The target is the flagellar protein FliT from Alteromonadaceae: MKKNELNHALTPEPLRSINQEIAELLEQEDDGQKYAQLLGLVESRDNIIQSHLNALDGEPRRHFAEQELEVNNRLMEMAQSLLKSAKQDVTQFVRSQAAIKKYK

The starting nanobody, numbered sequentially along its chain, is: EVQLQASGGGLVQAGGSLRLSCAASGSLALLDSVAWYRQSPGKERELVAKSTDGSTSYADSVKGRFTISNDAAKNTVDLQMNSLKPEDTAVYYCNAEPFQVFFLSPQRGDVWGQGTQVTVSS

Here is the predicted structure of the unmutated complex.
Amino acid sequence: MKKNELNHALTPEPLRSINQEIAELLEQEDDGQKYAQLLGLVESRDNIIQSHLNALDGEPRRHFAEQELEVNNRLMEMAQSLLKSAKQDVTQFVRSQAAIKKYK
Amino acid sequence: EVQLQASGGGLVQAGGSLRLSCAASGSLALLDSVAWYRQSPGKERELVAKSTDGSTSYADSVKGRFTISNDAAKNTVDLQMNSLKPEDTAVYYCNAEPFQVFFLSPQRGDVWGQGTQVTVSS
């Protein structure tokens, strides 16, 4: 079983697929050309999460949101690790994502 | 995006009651927590009451007198203030922390409502 901390029991299929693509991208060597791909994947991910939240209500919506909060924190940690190991010229990505700095 | 608007402040006699209301423009179900803060002149802003997923907490100075509650019909988080004292005089602010479930979130941080003045006369 692949160790993909971005997926959980409630992760819908489209989100699972995107999370797997993100995990693969983060494992590859990154020379800065991968940042555009990451941006596209996380944008699609956010859209899928929003659509799924809109289809839920009440306790199921809140429960899914709580799970996704933890997933997003882990994604920020994974992305921050990648940025440190690749190029230090990613200040613009970090500023536009803000999230990496805020999950201290 | 969630936006907050606080209302319900005013002038009241000691021992009286007031109900503050914090209206959310988005769904309250997307908020991790909602809180009320207050700030008296010359003092730092202090947490008064906080609600997270049905769990509530209060500052010692207001326990038993204030109640934070969720009104799903109005999509508001309210602060019922009873047995008011002159020392409760302050500007009251509501605050919310949305679930940070999106990686490309816009400018992140607490969402604050405008303050509403509560004045308790002797």

All structures and effects on binding described here are computed predictions, not measurements.

Candidate 1 carries Q100M in CDR3 and is a poorer predicted binder than the starting design, which remains the parent. The edit exchanges a polar amide for a flexible, hydrophobic thioether. Neither molecule is placed reliably on FliT, so contacts cannot explain the difference.

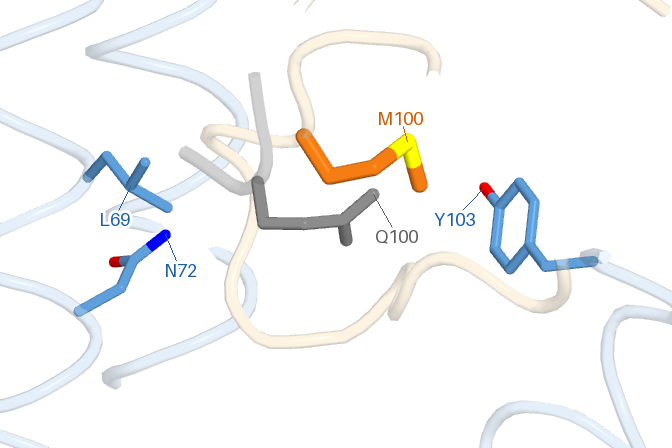
Q100M is shown with the old side chain in gray, the new one in orange, and target Leu69, Asn72 and Tyr103 in blue. In every panel, a dashed line is a polar contact in that particular model; only those that persist from model to model count as bonds in the text.

Candidate 2 combines L28Y and D32Y in CDR1 with F102L and Q107N in CDR3, and the modelled interface improves. A defined binding mode appears, with binder Tyr28 against target Leu53 and binder Tyr32 against target Leu69. Binder Leu102 lies on target Asp46 and Ile49, and its backbone hydrogen-bonds to target Asn72, while binder Asn107 has no consistent partner. Covering these hydrophobic helix residues plausibly helps, although no single edit can be credited. This candidate becomes the parent.

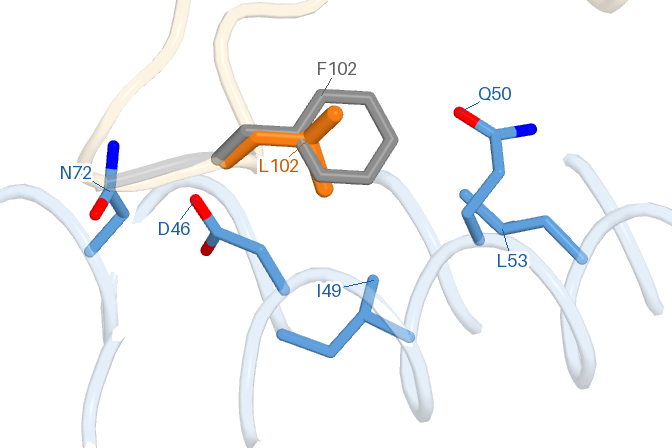
F102L is shown with target Asp46, Ile49, Gln50, Leu53 and Asn72.

With Y32I, D53I, L102T and L104I, candidate 3 is strongly disfavored by the calculation and has no reliable placement. In the parent, binder Leu104 rests on target Val42 and Glu43, and the backbones of binder Leu102 and Leu104 bond to target Asn72 and Asp46, respectively. Beta-branched replacements may distort this stretch. Any benefit from removing the like-charge pairing of binder Asp53, in CDR2, with target Glu66 is hidden.

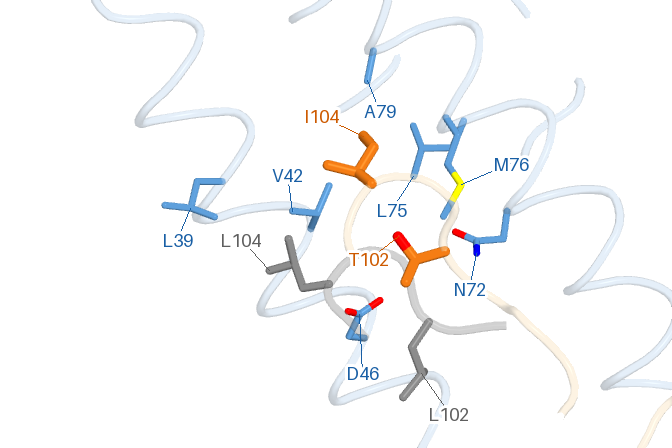
L104I and L102T are overlaid on the parent's pose, near target Val42, Asp46 and Asn72.

Candidate 4 introduces Y28I and F99L and is far inferior by the score. The parent's Tyr28 meets target Leu53, and its Phe99, in CDR3, spans target Arg62, Ala65, Glu66 and Leu69. With both rings replaced by smaller aliphatic groups, the nanobody no longer docks convincingly, perhaps because it covers too little of these helices.

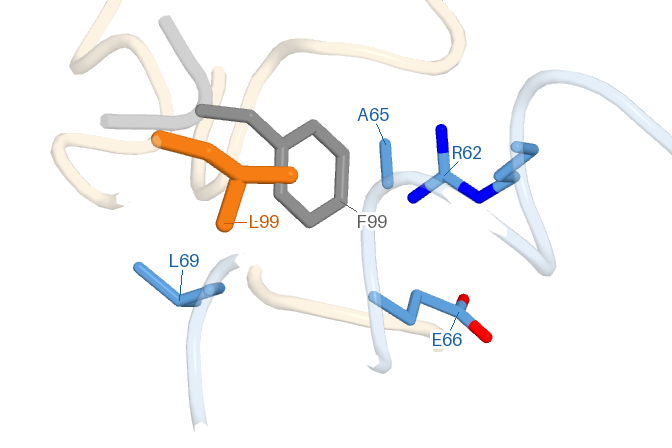
F99L is overlaid on the parent's pose beside target Arg62, Ala65, Glu66 and Leu69.

In candidate 5, which has Y28L, L102G, F103L and L104F, the modelled interface deteriorates sharply, and no dependable binding mode remains. The parent's Phe103 occupies a hydrophobic patch formed by target Val42, Leu75, Met76 and Ala79, with its backbone bonded to target Asp46. The edits reshape this residue and both flanking leucines while also removing the ring beside target Leu53, so their effects cannot be separated.

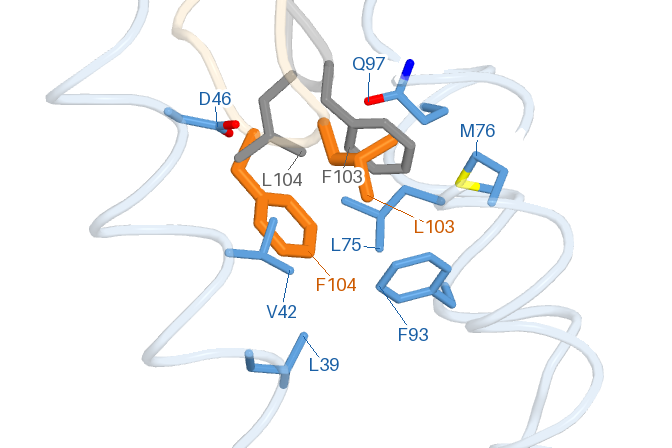
F103L and L104F are shown with target Leu39, Val42, Asp46, Leu75 and Met76.

Candidate 6, bearing S27E, E97D, P98A and F99Y, is a better predicted binder and becomes the parent. The nanobody repositions, and its Tyr99 keeps only target Leu69 among the former phenylalanine's partners. Binder Glu27 grazes target Gln50, where the serine grazed Asn54, and binder positions 97 and 98 still lack lasting contacts. In CDR1, Tyr28 and Leu30 gain target Ala65, and Leu30 also reaches target Glu66. This may offset the reduced packing of binder Tyr32 and Val101 against target Leu69 and the lost backbone bond from binder Gln100 to target Asn72.

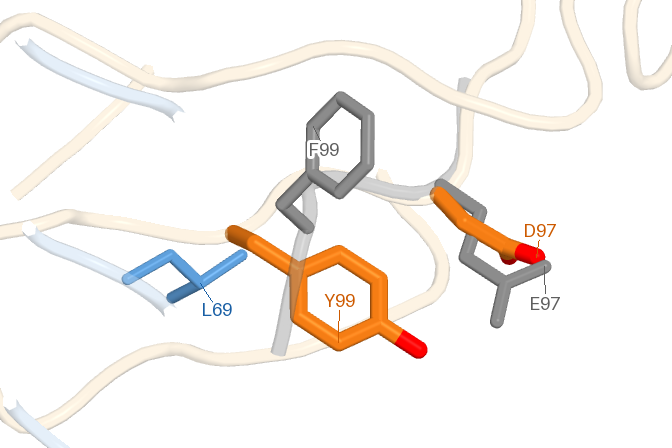
F99Y and E97D are shown with target Leu69, the old binder being overlaid on the new pose.

Y32N, V101I, F103A and L104I make candidate 7 a much poorer predicted binder, with no trustworthy placement. In the parent, Val101 contacts target Leu53 and Ala65, Phe103 sits among target Val42, Asn72, Leu75, Met76 and Phe93, and Tyr32 only skims the target. Alanine would leave most of the phenylalanine's site empty, a plausible cause that is confounded by the other edits.

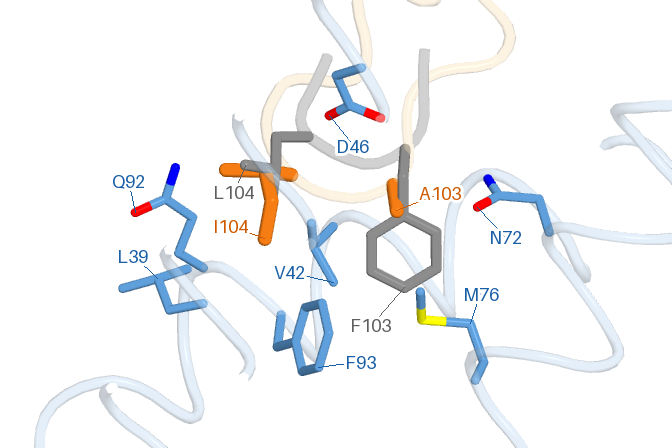
F103A and L104I are shown with target Val42, Asp46, Asn72, Met76 and Phe93.

Candidate 8 pairs Y28F with L30G, and the calculation disfavors it heavily. The parent's Tyr28 lies against target Leu53, Arg61 and Ala65, and its Leu30 against target Arg62, Ala65, Glu66 and Leu69. Glycine removes the leucine side chain and may loosen CDR1, which could explain why the candidate finds no definite position. Loss of the tyrosine hydroxyl may also contribute.

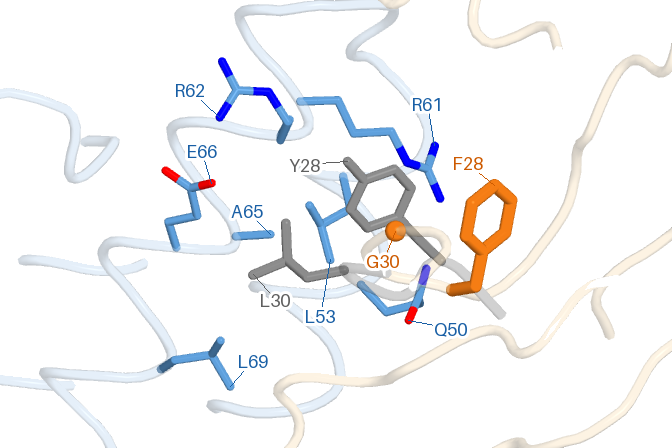
Y28F and L30G are shown with target Leu53, Arg61, Arg62, Ala65, Glu66 and Leu69.

Candidate 9 contains L102N and S105Y and is markedly inferior by the score. The parent's Leu102 fits against target Asp46, Ile49 and Gln50. In the repositioned candidate, the asparagine offers only a hydrogen bond to Gln50, and binder Tyr105, like the serine before it, finds no stable partner. A polar bond appears to be a poor substitute for the leucine's nonpolar packing.

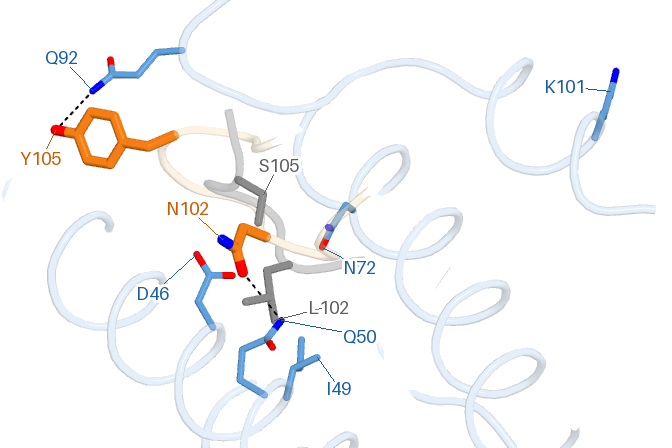
L102N and S105Y are shown with target Asp46, Ile49, Gln50, Gln92 and Lys101.

Candidate 10, with S33N and S105T, is favored by the calculation, and both edits are carried forward. Binder position 33, in CDR1, makes no persistent contact before or after. Binder Thr105 gains a backbone hydrogen bond to target Arg95. Because the bond uses the main chain, the threonine may act by shaping the loop, though its effect is not isolated.

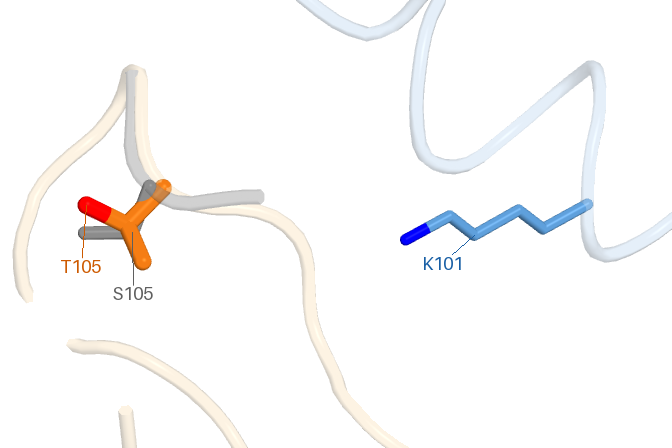
S105T is shown with target Lys101.

Candidate 11 brings together Y28E, L30A, L102M and G109P, and the modelled interface deteriorates greatly, leaving the binding mode unresolved. The edits disturb both the CDR1 contacts around target Ala65 and the fit of binder Leu102 beside target Ile49. Binder Gly109 has no regular partner, but proline there could restrict CDR3. Any of these might account for the loss.

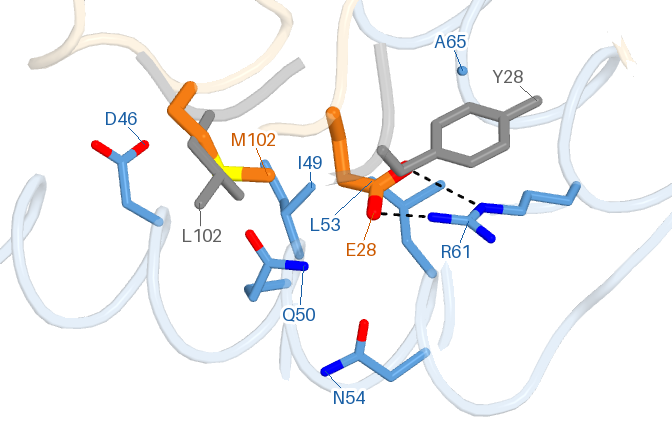
L102M and Y28E are shown with target Asp46, Ile49, Gln50, Arg61 and Ala65.

Y28L, A98P, T105S and N107Q restore starting residues in candidate 12, a far poorer predicted binder. The nanobody moves, and its Leu28 contacts target Leu53 where the tyrosine met Arg61 and Ala65. Binder Ser105 lacks the backbone bond to target Arg95. Unedited positions suffer too: binder Leu30 loses target Glu66, and binder Val101 loses target Leu53 and its backbone bond to Asn72. Together, the replaced residues seem to help position both loops.

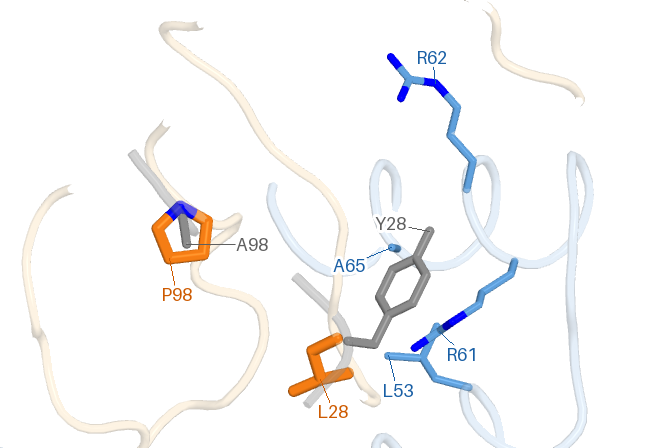
Y28L and A98P are shown with target Leu53, Arg61, Arg62 and Ala65.

Candidate 13 has E27S, Y28L, N33S and S57T and is strongly disfavored by the calculation. Binder Leu28 again gives up target Arg61 and Ala65, here for Gln50 and Leu53, and binder Val101 loses target Glu68. Binder Asp53 and, marginally, Ser33 reach target Lys102, while binder positions 27 and 57 stay unengaged. These modest changes do not fully explain so large a decline.

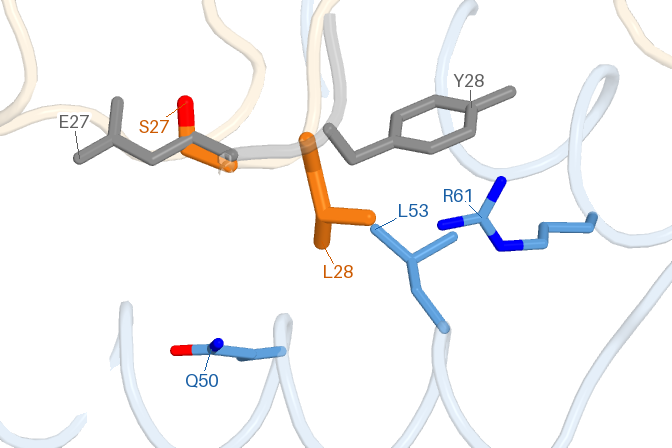
Y28L and E27S are shown with target Gln50, Leu53 and Arg61, the old binder being overlaid on the new pose.

Candidate 14, carrying Y28E and F103L, is about level with the parent by the score, and the parent is retained. Binder Glu28 forms a salt bridge with target Arg61, hydrogen-bonds to Gln50 and rests on Leu53. Binder Leu103 keeps target Val42, Asn72, Leu75 and Met76 and the backbone bond to Asp46, but loses Val94 and the bond to Arg95. Each edit may be tolerated, or a gain from one may cancel a loss from the other.

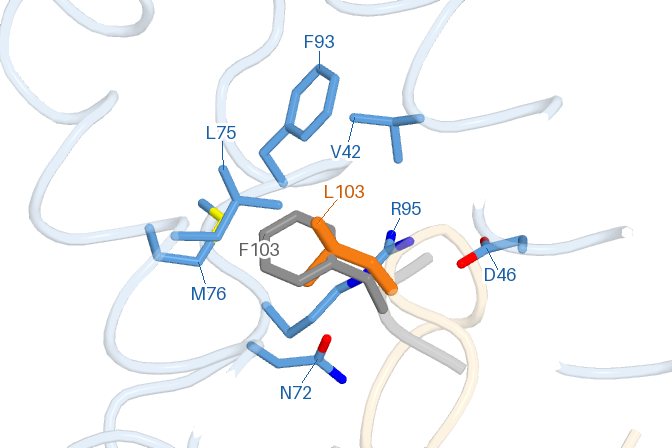
F103L is shown with target Val42, Asp46, Asn72, Leu75, Met76 and Arg95.

With L102G, F103S, L104I and G109E, candidate 15 is inferior by the score. In an altered orientation, binder Gly102 and Ser103 hydrogen-bond to target Asn72, and the serine also bonds to target Arg45, but the hydrophobic packing at both positions is gone. Binder Ile104 lacks the contact with target Leu39, binder Glu109 only brushes the target, and framework Asn75 loses its bond to target Arg62. Again, polar bonds seem not to repay lost packing.

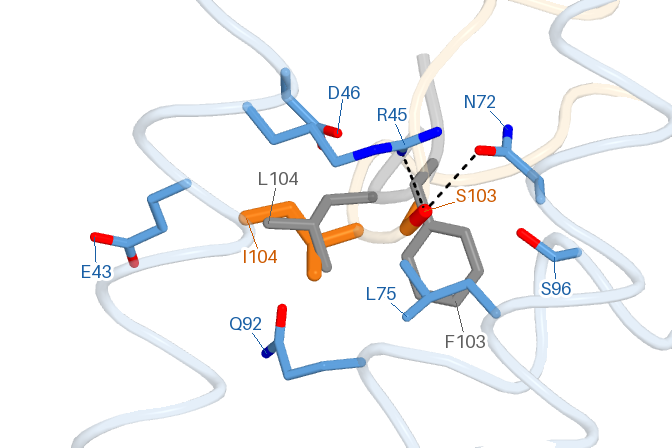
F103S and L104I are shown with target Glu43, Arg45, Asp46, Asn72 and Leu75.

The single edit N33D gives candidate 16, which is superior by the score and becomes the parent. Binder Asp33 makes only glancing contact with target Lys102, but binder Asp97 now forms a salt bridge with that lysine. Binder Tyr28 and Tyr99 also gain hydrogen bonds to the backbones of target Arg62 and Ala99, respectively. Since aspartate and asparagine are nearly the same size, the likely cause is the negative charge, which may draw in the target's lysine-rich C-terminus.

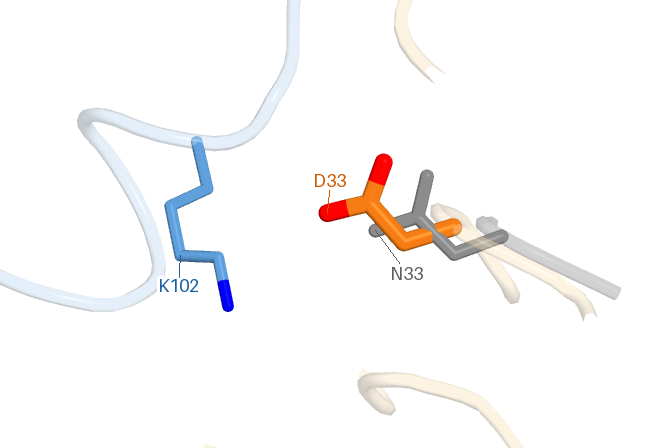
N33D is shown with target Lys102.

Candidate 17 differs only by L104V, and the modelled interface deteriorates. The parent's Leu104 reaches target Leu39, Val42, Glu43 and Phe93. Valine preserves the backbone bond to target Asp46 but none of this packing, suggesting that it is too short or branches too near the main chain. Farther away, binder Asp97 loses its salt bridge, and binder Tyr99 its bonds to the backbones of target Ala99 and Lys102.

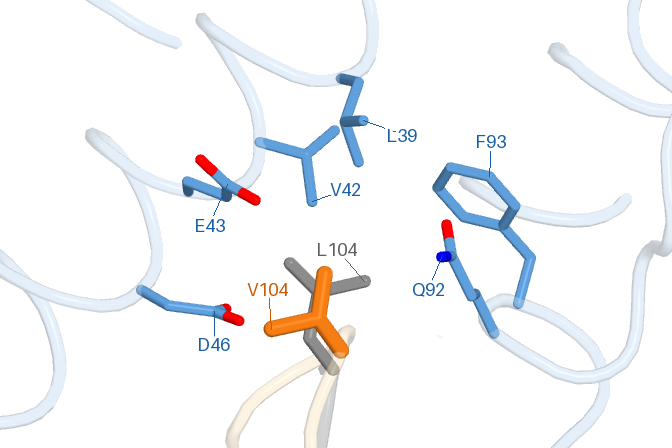
L104V is shown with target Leu39, Val42, Glu43, Asp46 and Phe93.

Candidate 18 combines D53P, Y99W, F103L and P106L and is a much poorer predicted binder. The parent's Tyr99 bridges target Leu69 and the C-terminal Ala99, Ile100, Lys102 and Tyr103, hydrogen-bonding to the backbone there. Tryptophan, bulkier and lacking the hydroxyl, retains only Leu69 as the nanobody reorients. Binder Pro53 and Tyr32 lose target Lys104 and Tyr103, respectively, whereas binder Leu103 keeps much of its patch and Leu106 stays peripheral. Release of the target's C-terminus is a plausible cause.

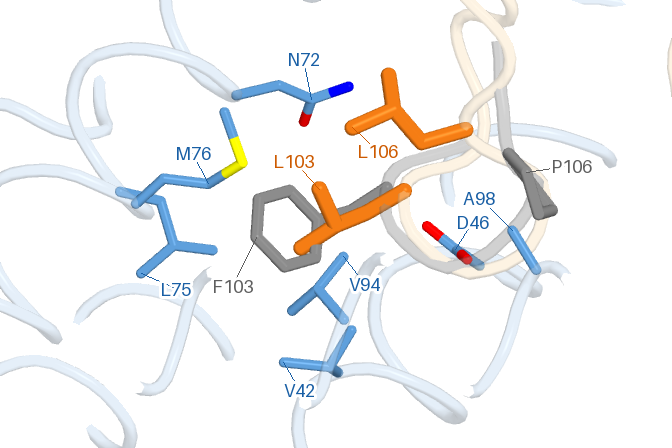
F103L and P106L are shown with target Val42, Asn72, Met76, Val94 and Ala98.

Candidate 19 introduces L30I, D53G, Y99A and V101I and is far inferior by the score. Binder Ile30 keeps target Ala65 and Glu66 but not Arg62 or Leu69, binder Gly53 loses target Lys104, and binder Ala99 retains only target Leu69. The nanobody settles differently, without the salt bridge to target Lys102. Binder Ile101 adds target Leu69, and its backbone bond to target Asn72 passes to binder Gln100. Such gains apparently cannot replace the hold on the C-terminus.

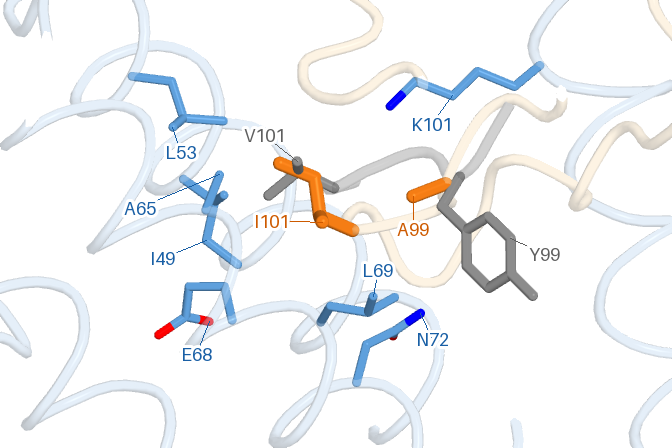
V101I and Y99A are shown with target Leu53, Ala65, Glu68, Leu69 and Asn72.

The best design overall is candidate 16, a far better predicted binder than the starting nanobody, with a confidently modelled interface. It carries S27E, L28Y, D32Y, S33D, E97D, P98A, F99Y, F102L, S105T and Q107N, giving the sequence: EVQLQASGGGLVQAGGSLRLSCAASGEYALLYDVAWYRQSPGKERELVAKSTDGSTSYADSVKGRFTISNDAAKNTVDLQMNSLKPEDTAVYYCNADAYQVLFLTPNRGDVWGQGTQVTVSS

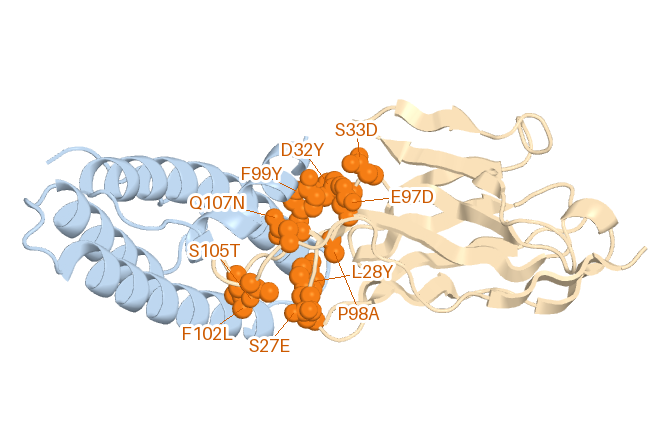
The final complex is shown with the target in pale blue, the binder in pale orange, and side chains that differ from the start as orange spheres.

Against FliT, the predictions favor a hydrophobic CDR3 stretch at positions 101 to 104 whose backbone can hydrogen-bond to target Asp46 and Asn72. Binder Val101 covers target Leu53 and Ala65, binder Leu102 covers target Ile49, and binder Phe103 fills the patch around target Val42, Leu75 and Met76, where leucine is tolerated in one combination. Binder Leu104 extends to target Leu39 and Phe93, and its advantage over valine is seen in isolation. In CDR1, the favored arrangement places Leu30 and Tyr28 on the helix around target Ala65, although a glutamate at binder position 28 that pairs with target Arg61 may also serve.

At the target's basic C-terminus, the predictions favor tyrosines and acidic residues on the binder: Tyr99 for packing and hydrogen bonds, Tyr32 against target Tyr103, Asp53 beside target Lys104, and Asp33 and Asp97 near target Lys102. Of these, only Asp33 is tested alone. The calculation disfavors candidates that put small or polar residues at binder positions 102 and 103, beta-branched residues at 104 or leucine at 28, or that replace Leu30 or Tyr99, though most of this evidence comes from combined edits.